# Reviewing a minibinder for a gamma-butyrobetaine hydroxylase-like domain

The target is the gamma-butyrobetaine hydroxylase-like N-terminal domain-containing protein of Methylacidiphilum caldifontis.

Target sequence: MIFPRHVDIVGHYLAIQWNDQSESLILLEKLRKNCPCALCQGESTILTQKKAPSLSYSPQSMELKETRIVGSYGLQCFWADGHQTGIYPFSLLYELGKENS

Starting binder: SSEEELKELLEIAEEIVKENPELFKEKLKEAAEKHGAEELAKMTLEELIEKLKAQITHQHKAHPKDMKEFIKNAKENPEDLIEFFMAMNGIP

Folding the sequences together gives this model.
Amino acid sequence: MIFPRHVDIVGHYLAIQWNDQSESLILLEKLRKNCPCALCQGESTILTQKKAPSLSYSPQSMELKETRIVGSYGLQCFWADGHQTGIYPFSLLYELGKENS
Amino acid sequence: SSEEELKELLEIAEEIVKENPELFKEKLKEAAEKHGAEELAKMTLEELIEKLKAQITHQHKAHPKDMKEFIKNAKENPEDLIEFFMAMNGIP
Repeated sequence: MIFPRHVDIVGHYLAIQWNDQSESLILLEKLRKNCPCALCQGESTILTQKKAPSLSYSPQSMELKETRIVGSYGLQCFWADGHQTGIYPFSLLYELGKENS
Repeated sequence: SSEEELKELLEIAEEIVKENPELFKEKLKEAAEKHGAEELAKMTLEELIEKLKAQITHQHKAHPKDMKEFIKNAKENPEDLIEFFMAMNGIP
């Protein structure tokens, strides 16, 4: 079972140290664009994967204020634009950290 | 099947809420007092269960393995389920 031992916000990255001793750096822009909440996923359609949602983002929607671990499920992210309904399963964060983007 | 799995998880979540009604109602009242979420404080347990089931259904479609593991663990730690509910509604 993969879970975080340490989560930190470092510059423009979410930094995660995992229980398997691996580490991930996830660009905050990438994190925000992959927000799994229902509202954000409704804004990303198959045809508009090229980004009507990215045009609606502000600098504050890419600024991460804080995170909170939600049980054994995932990480809640609190953005400066007030968005906080996204809970990223730990498996999603682990995969995002592997993608070098 | 994924559909049968989802039905099982929804039943478990409903059971957790019904077995811990004071915990859930107290947490909803705290949220209303601390964060101005007064509609949550007025919510009946039945309404909470229905909203929670919708949240679980949405997450299970995208992340079925993670949701299954979470609900199974929440049987032993029901506070995790209310924390999930609160987070899905944007409550700090």

Every structure and outcome described here was computed, and none was measured.

## Binder helices 4 and 6

The first step, Q59H, was predicted to be neutral. Gln59, on binder helix 4, lay against the target's Tyr73 and hydrogen-bonded to it. Histidine, which can also donate or accept a hydrogen bond, did both jobs. The starting design remained the running best.

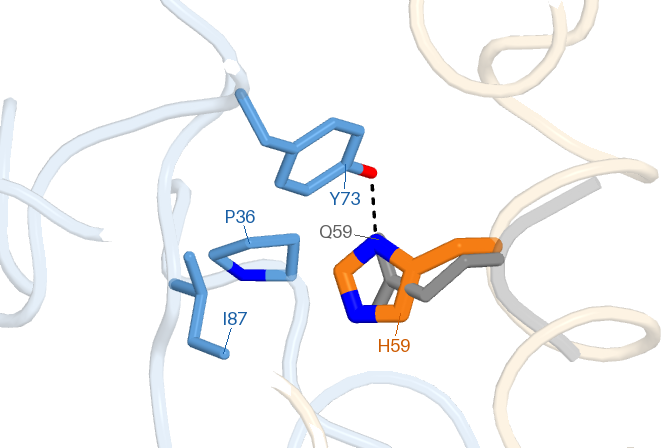
Q59H near the target's Pro36, Tyr73 and Ile87, with the old side chain in gray, the new one in orange and target residues in blue. Throughout, dashed lines are the polar contacts of just the one model drawn; the discussion ignores those that don't recur across predictions.

A87I scored level with the start and was not kept. On helix 6, isoleucine retained alanine's contacts with the target's Val70, Gln76 and Ile87 and added Thr85. Elsewhere, gains such as a salt bridge from binder Glu83 to target Arg68 may have been offset by losses, including the binder tail's backbone hydrogen bonds to the target's Gln84 and Arg68.

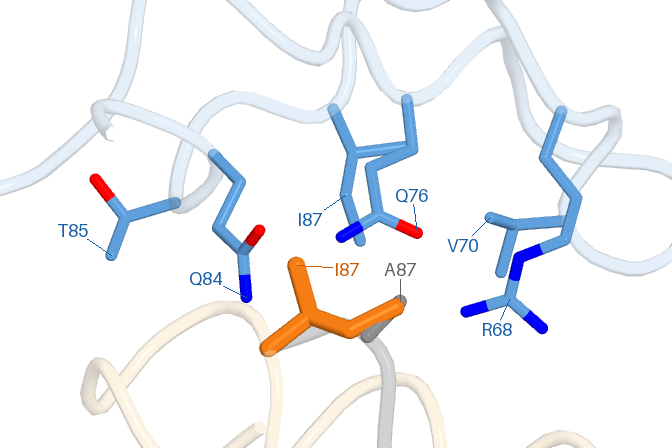
A87I with the target's Val70, Gln76, Thr85 and Ile87.

Next door, M88A was predicted to be beneficial and became the running best. Methionine had rested on the target's Ile87, whereas alanine only grazed that residue and Thr85. Since the gain came with less contact, the long side chain may have been crowding the interface.

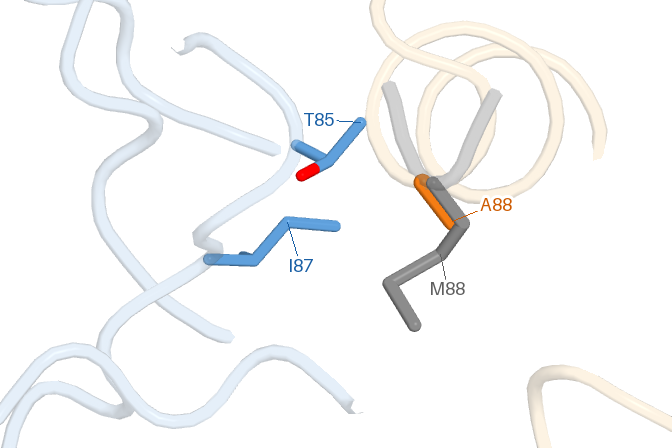
M88A beside the target's Thr85 and Ile87.

Q59L scored far below the running best. Leucine still leaned on the target's Tyr73 but had no polar group to bond with it, and binder His58 lost its hydrogen bond to the backbone of target Ala38. Nonpolar contact alone seemed insufficient here.

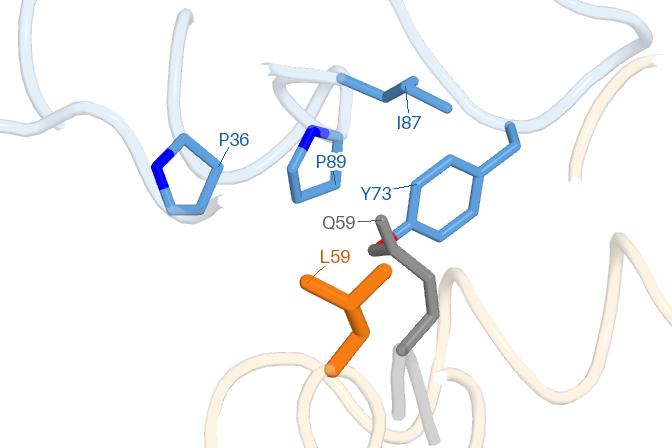
Q59L near the target's Pro36, Tyr73, Ile87 and Pro89.

D80H was predicted to be neutral and was dropped. Histidine sat against the target's Gly71 as aspartate had, suggesting that this helix 6 contact did not need a negative charge. Binder Glu69 lost touch with target Met1 at no evident cost.

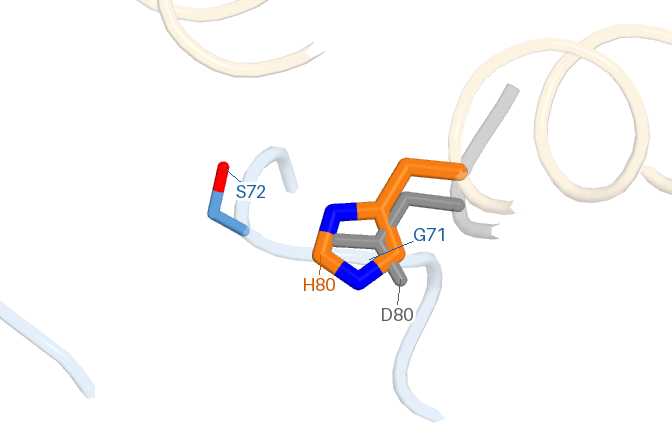
D80H beside the target's Gly71 and Ser72.

A88Q was predicted to be deleterious, so alanine stayed. Glutamine restored fuller contact with the target's Ile87, but the backbone of binder Ala87 lost a hydrogen bond to target Gln76. With methionine and glutamine both scoring below alanine, size looked more important than polarity at this position.

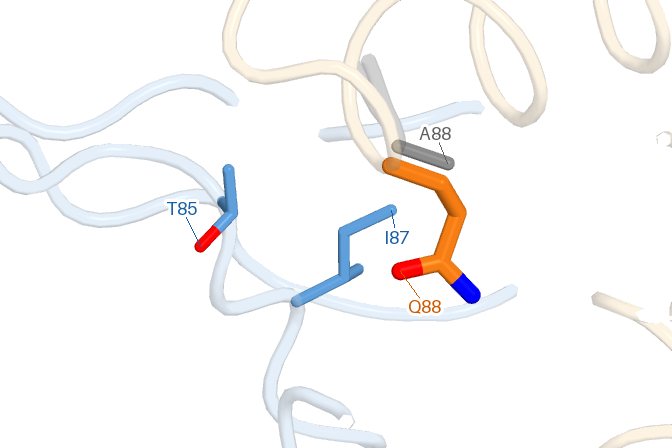
A88Q next to the target's Thr85 and Ile87.

F84H fell far below the running best. Phe84, on binder helix 6, had lain against the target's Tyr73 and Ile87. Histidine touched both, as well as Val70, but the binder shifted, and its His58 lost contact with target Ala38 and a hydrogen bond to the backbone of target Pro36. New contacts with target Leu47 did not compensate. A smaller, polar ring probably suited this hydrophobic patch poorly.

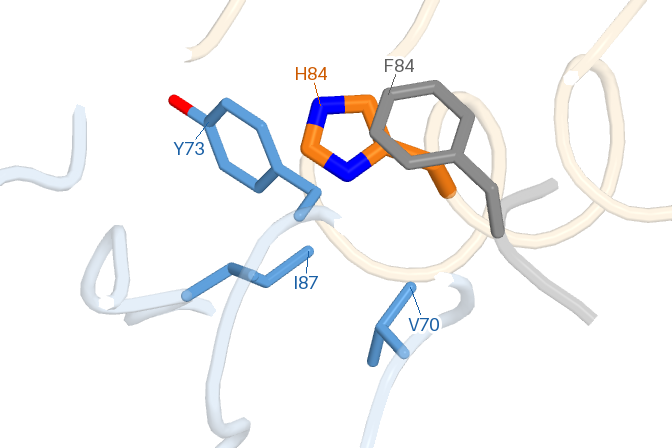
F84H among the target's Val70, Tyr73 and Ile87.

## Binder helix 5 and the target's N-terminus

E69D was predicted to be neutral and was not retained. The shorter aspartate kept both the negative charge and glutamate's contact with the target's Met1.

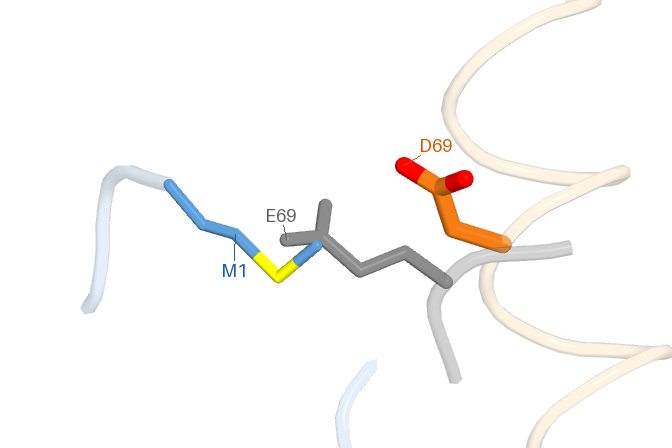
E69D near the target's Met1.

E69N likewise scored about even, leaving glutamate in place. Asparagine made no lasting contact with the target, while binder Lys51 picked up one with target Ile46. Neither the charge nor the contact with target Met1 appeared to matter much.

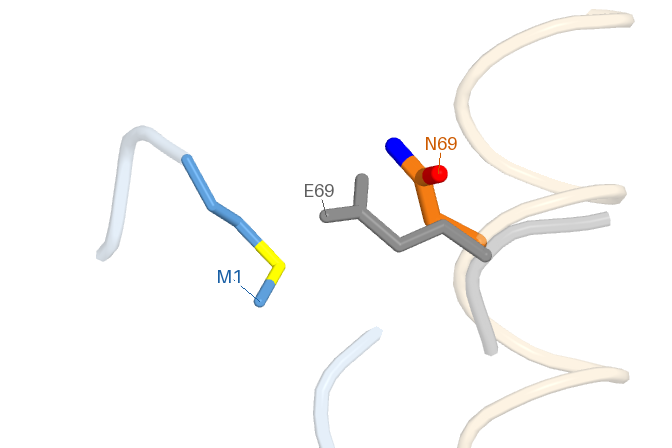
E69N with the target's Met1.

## Around the target's Tyr73 and away from the interface

Q59H, now made alongside Ala88, scored above the running best and was carried forward. Histidine again preserved the packing and hydrogen bond to the target's Tyr73, while binder Ala87 and Pro92 lost contact with the target's Val70 and Phe78, respectively. These contacts did not explain the gain. Since the same change had been neutral earlier, its effect may have depended on the smaller residue at binder position 88.

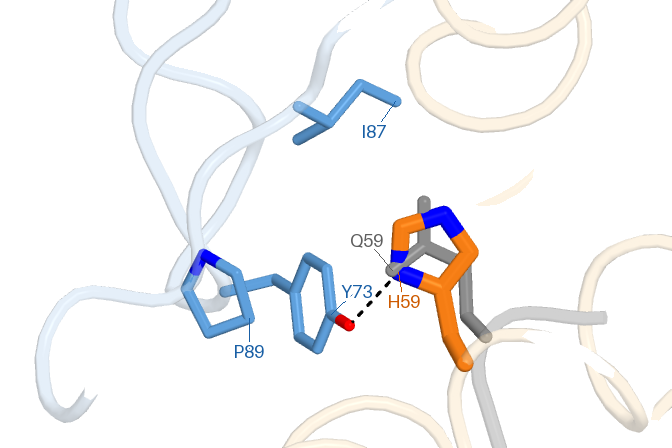
Q59H with the target's Tyr73, Ile87 and Pro89.

M67S was predicted to be deleterious. Met67 reached from binder helix 5 to the target's Tyr73, which the short, polar serine hardly met. Binder Glu83 also lost its hydrogen bond to the backbone of target Gly71, though binder Ala87 regained target Val70. Reduced nonpolar cover over the tyrosine ring was a plausible cause, and methionine stayed.

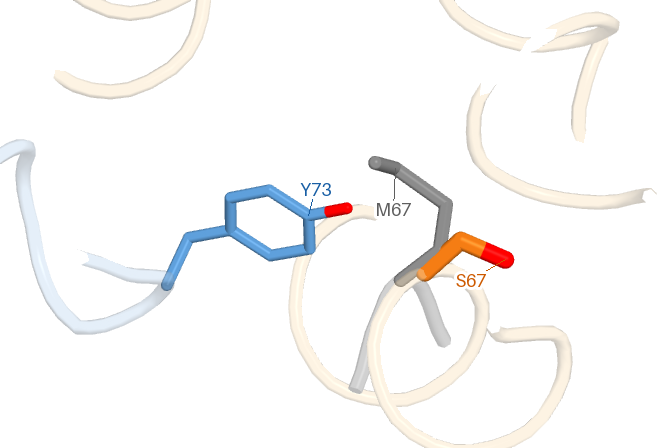
M67S beside the target's Tyr73.

K29E scored on a par with the running best and was left out. Neither residue at this helix 2 position made consistent contact with the target. A salt bridge appeared between binder Lys61 and target Glu43, without a predicted benefit.

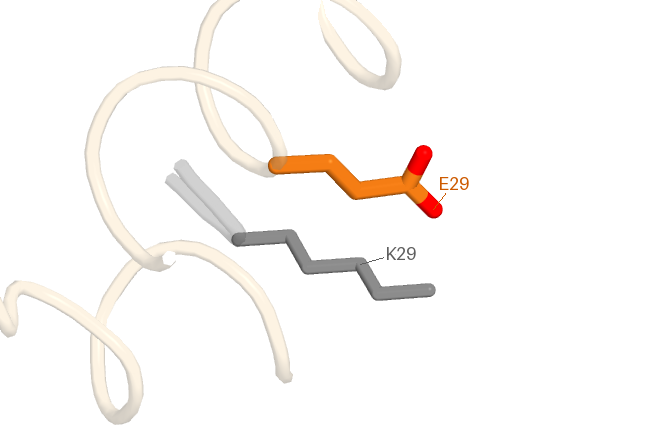
K29E, with no target residue close enough to be drawn.

F84S was predicted to be strongly deleterious. Phenylalanine had spanned the target's Val70, Tyr73 and Ile87, and with serine the binder could not be placed reliably at all. Together with the histidine result, this suggested that binder position 84 was a hydrophobic anchor.

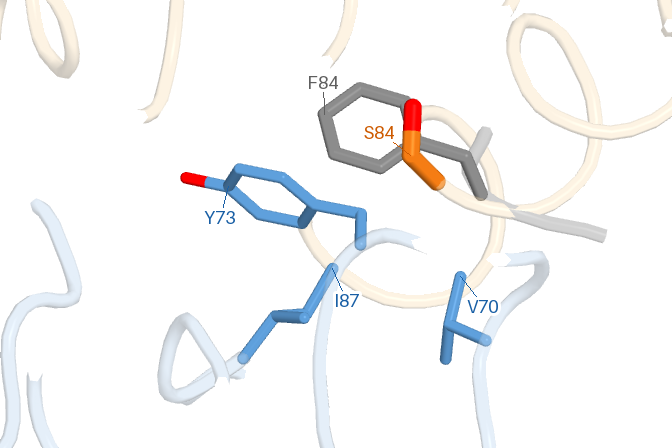
F84S near the target's Val70, Tyr73 and Ile87.

H59M scored below the running best. Methionine kept the contact with the target's Tyr73 but gave up the hydrogen bond. Both nonpolar residues tried here had lost that bond and scored below the polar residue they replaced, which pointed to the bond as the reason.

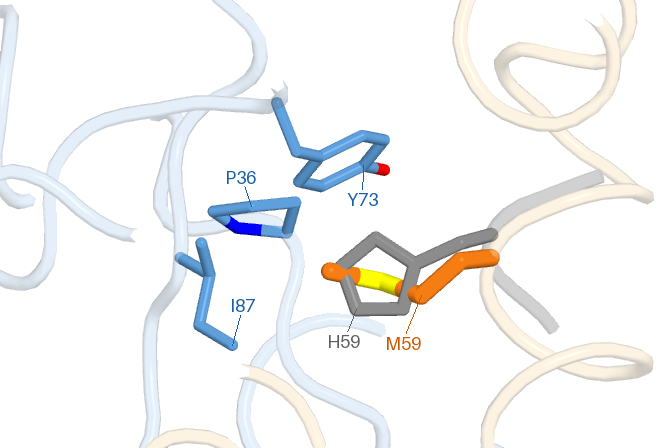
H59M near the target's Pro36, Tyr73 and Ile87.

## The target's Gly71 loop and the patch around its Pro89

D80N was predicted to be neutral, so aspartate remained. The uncharged amide still met the target's Gly71, although binder Asn73 lost its hydrogen bond to target Ser72. As with histidine, removing the charge made little difference.

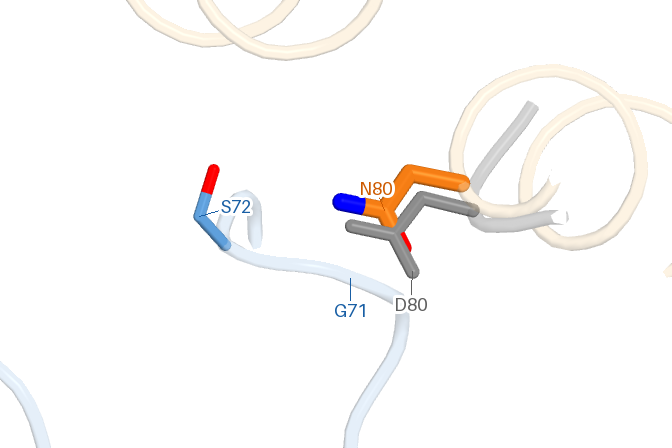
D80N beside the target's Gly71 and Ser72.

H63F was predicted to be beneficial and became the running best. His63, in the loop between binder helices 4 and 5, had touched the target's Pro89 and Leu92. Phenylalanine kept these contacts and extended to target Pro36. Proline rings and leucine offer nonpolar surfaces, which a larger, more hydrophobic ring probably covered better.

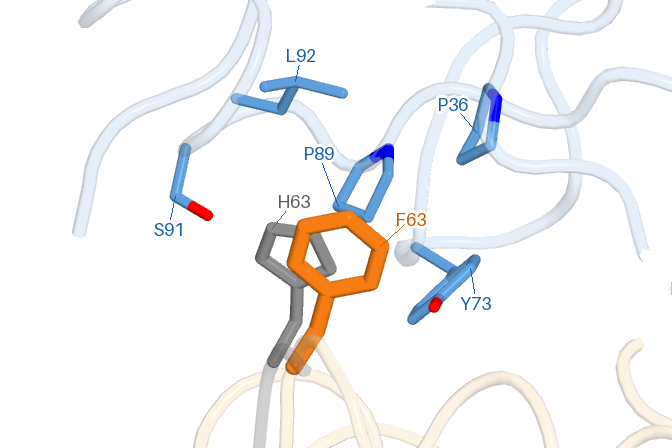
H63F among the target's Pro36, Pro89 and Leu92.

E83Q scored about the same as the running best and was not adopted. Glutamine kept glutamate's hydrogen bond to the backbone of target Gly71, added one to the backbone of target Ile69 and touched target Val70. Binder His58 also gained a hydrogen bond to target Glu43. The extra contacts brought no predicted advantage.

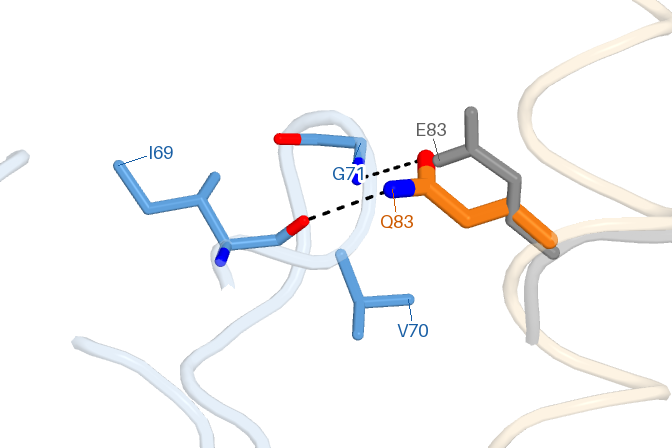
E83Q along the target's Ile69, Val70 and Gly71.

## What the predictions favor

The best design overall carried Q59H+H63F+M88A. It scored far above the start, and its interface was predicted with confidence.

Final binder: SSEEELKELLEIAEEIVKENPELFKEKLKEAAEKHGAEELAKMTLEELIEKLKAQITHHHKAFPKDMKEFIKNAKENPEDLIEFFMAANGIP

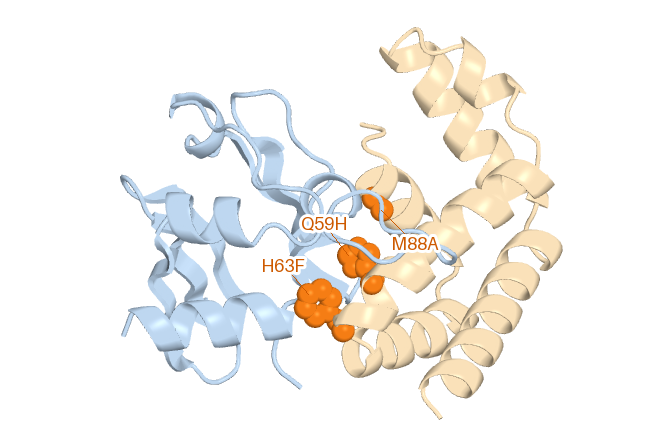
The final complex, with the target in pale blue, the binder in pale orange and the side chains that differ from the start as orange spheres.

The modelled interface centered on the target's Tyr73, surrounded by the binder's His59, Asp66, Met67, Phe70 and Phe84. The predictions favored a large hydrophobic ring at binder position 84, against the target's Tyr73 and Ile87, and a long nonpolar side chain at 67. At binder position 59 they favored a hydrogen-bonding partner for the tyrosine, with histidine ahead of glutamine once Ala88 was present. Phenylalanine suited binder position 63, facing the target's Pro36, Pro89 and Leu92, and the small alanine suited 88.

The binder's His58 hydrogen-bonded to the backbone of the target's Pro36 and Ala38, and binder Asp66 to target Ser91. These residues and binder Phe70 were never varied, so their importance remained untested. Binder positions 29, 69, 80, 83 and 87 tolerated the changes tried, without gain.

On these predictions, the changes to avoid in the binder were smaller polar residues at 84 or 67, nonpolar residues at 59 and long side chains at 88.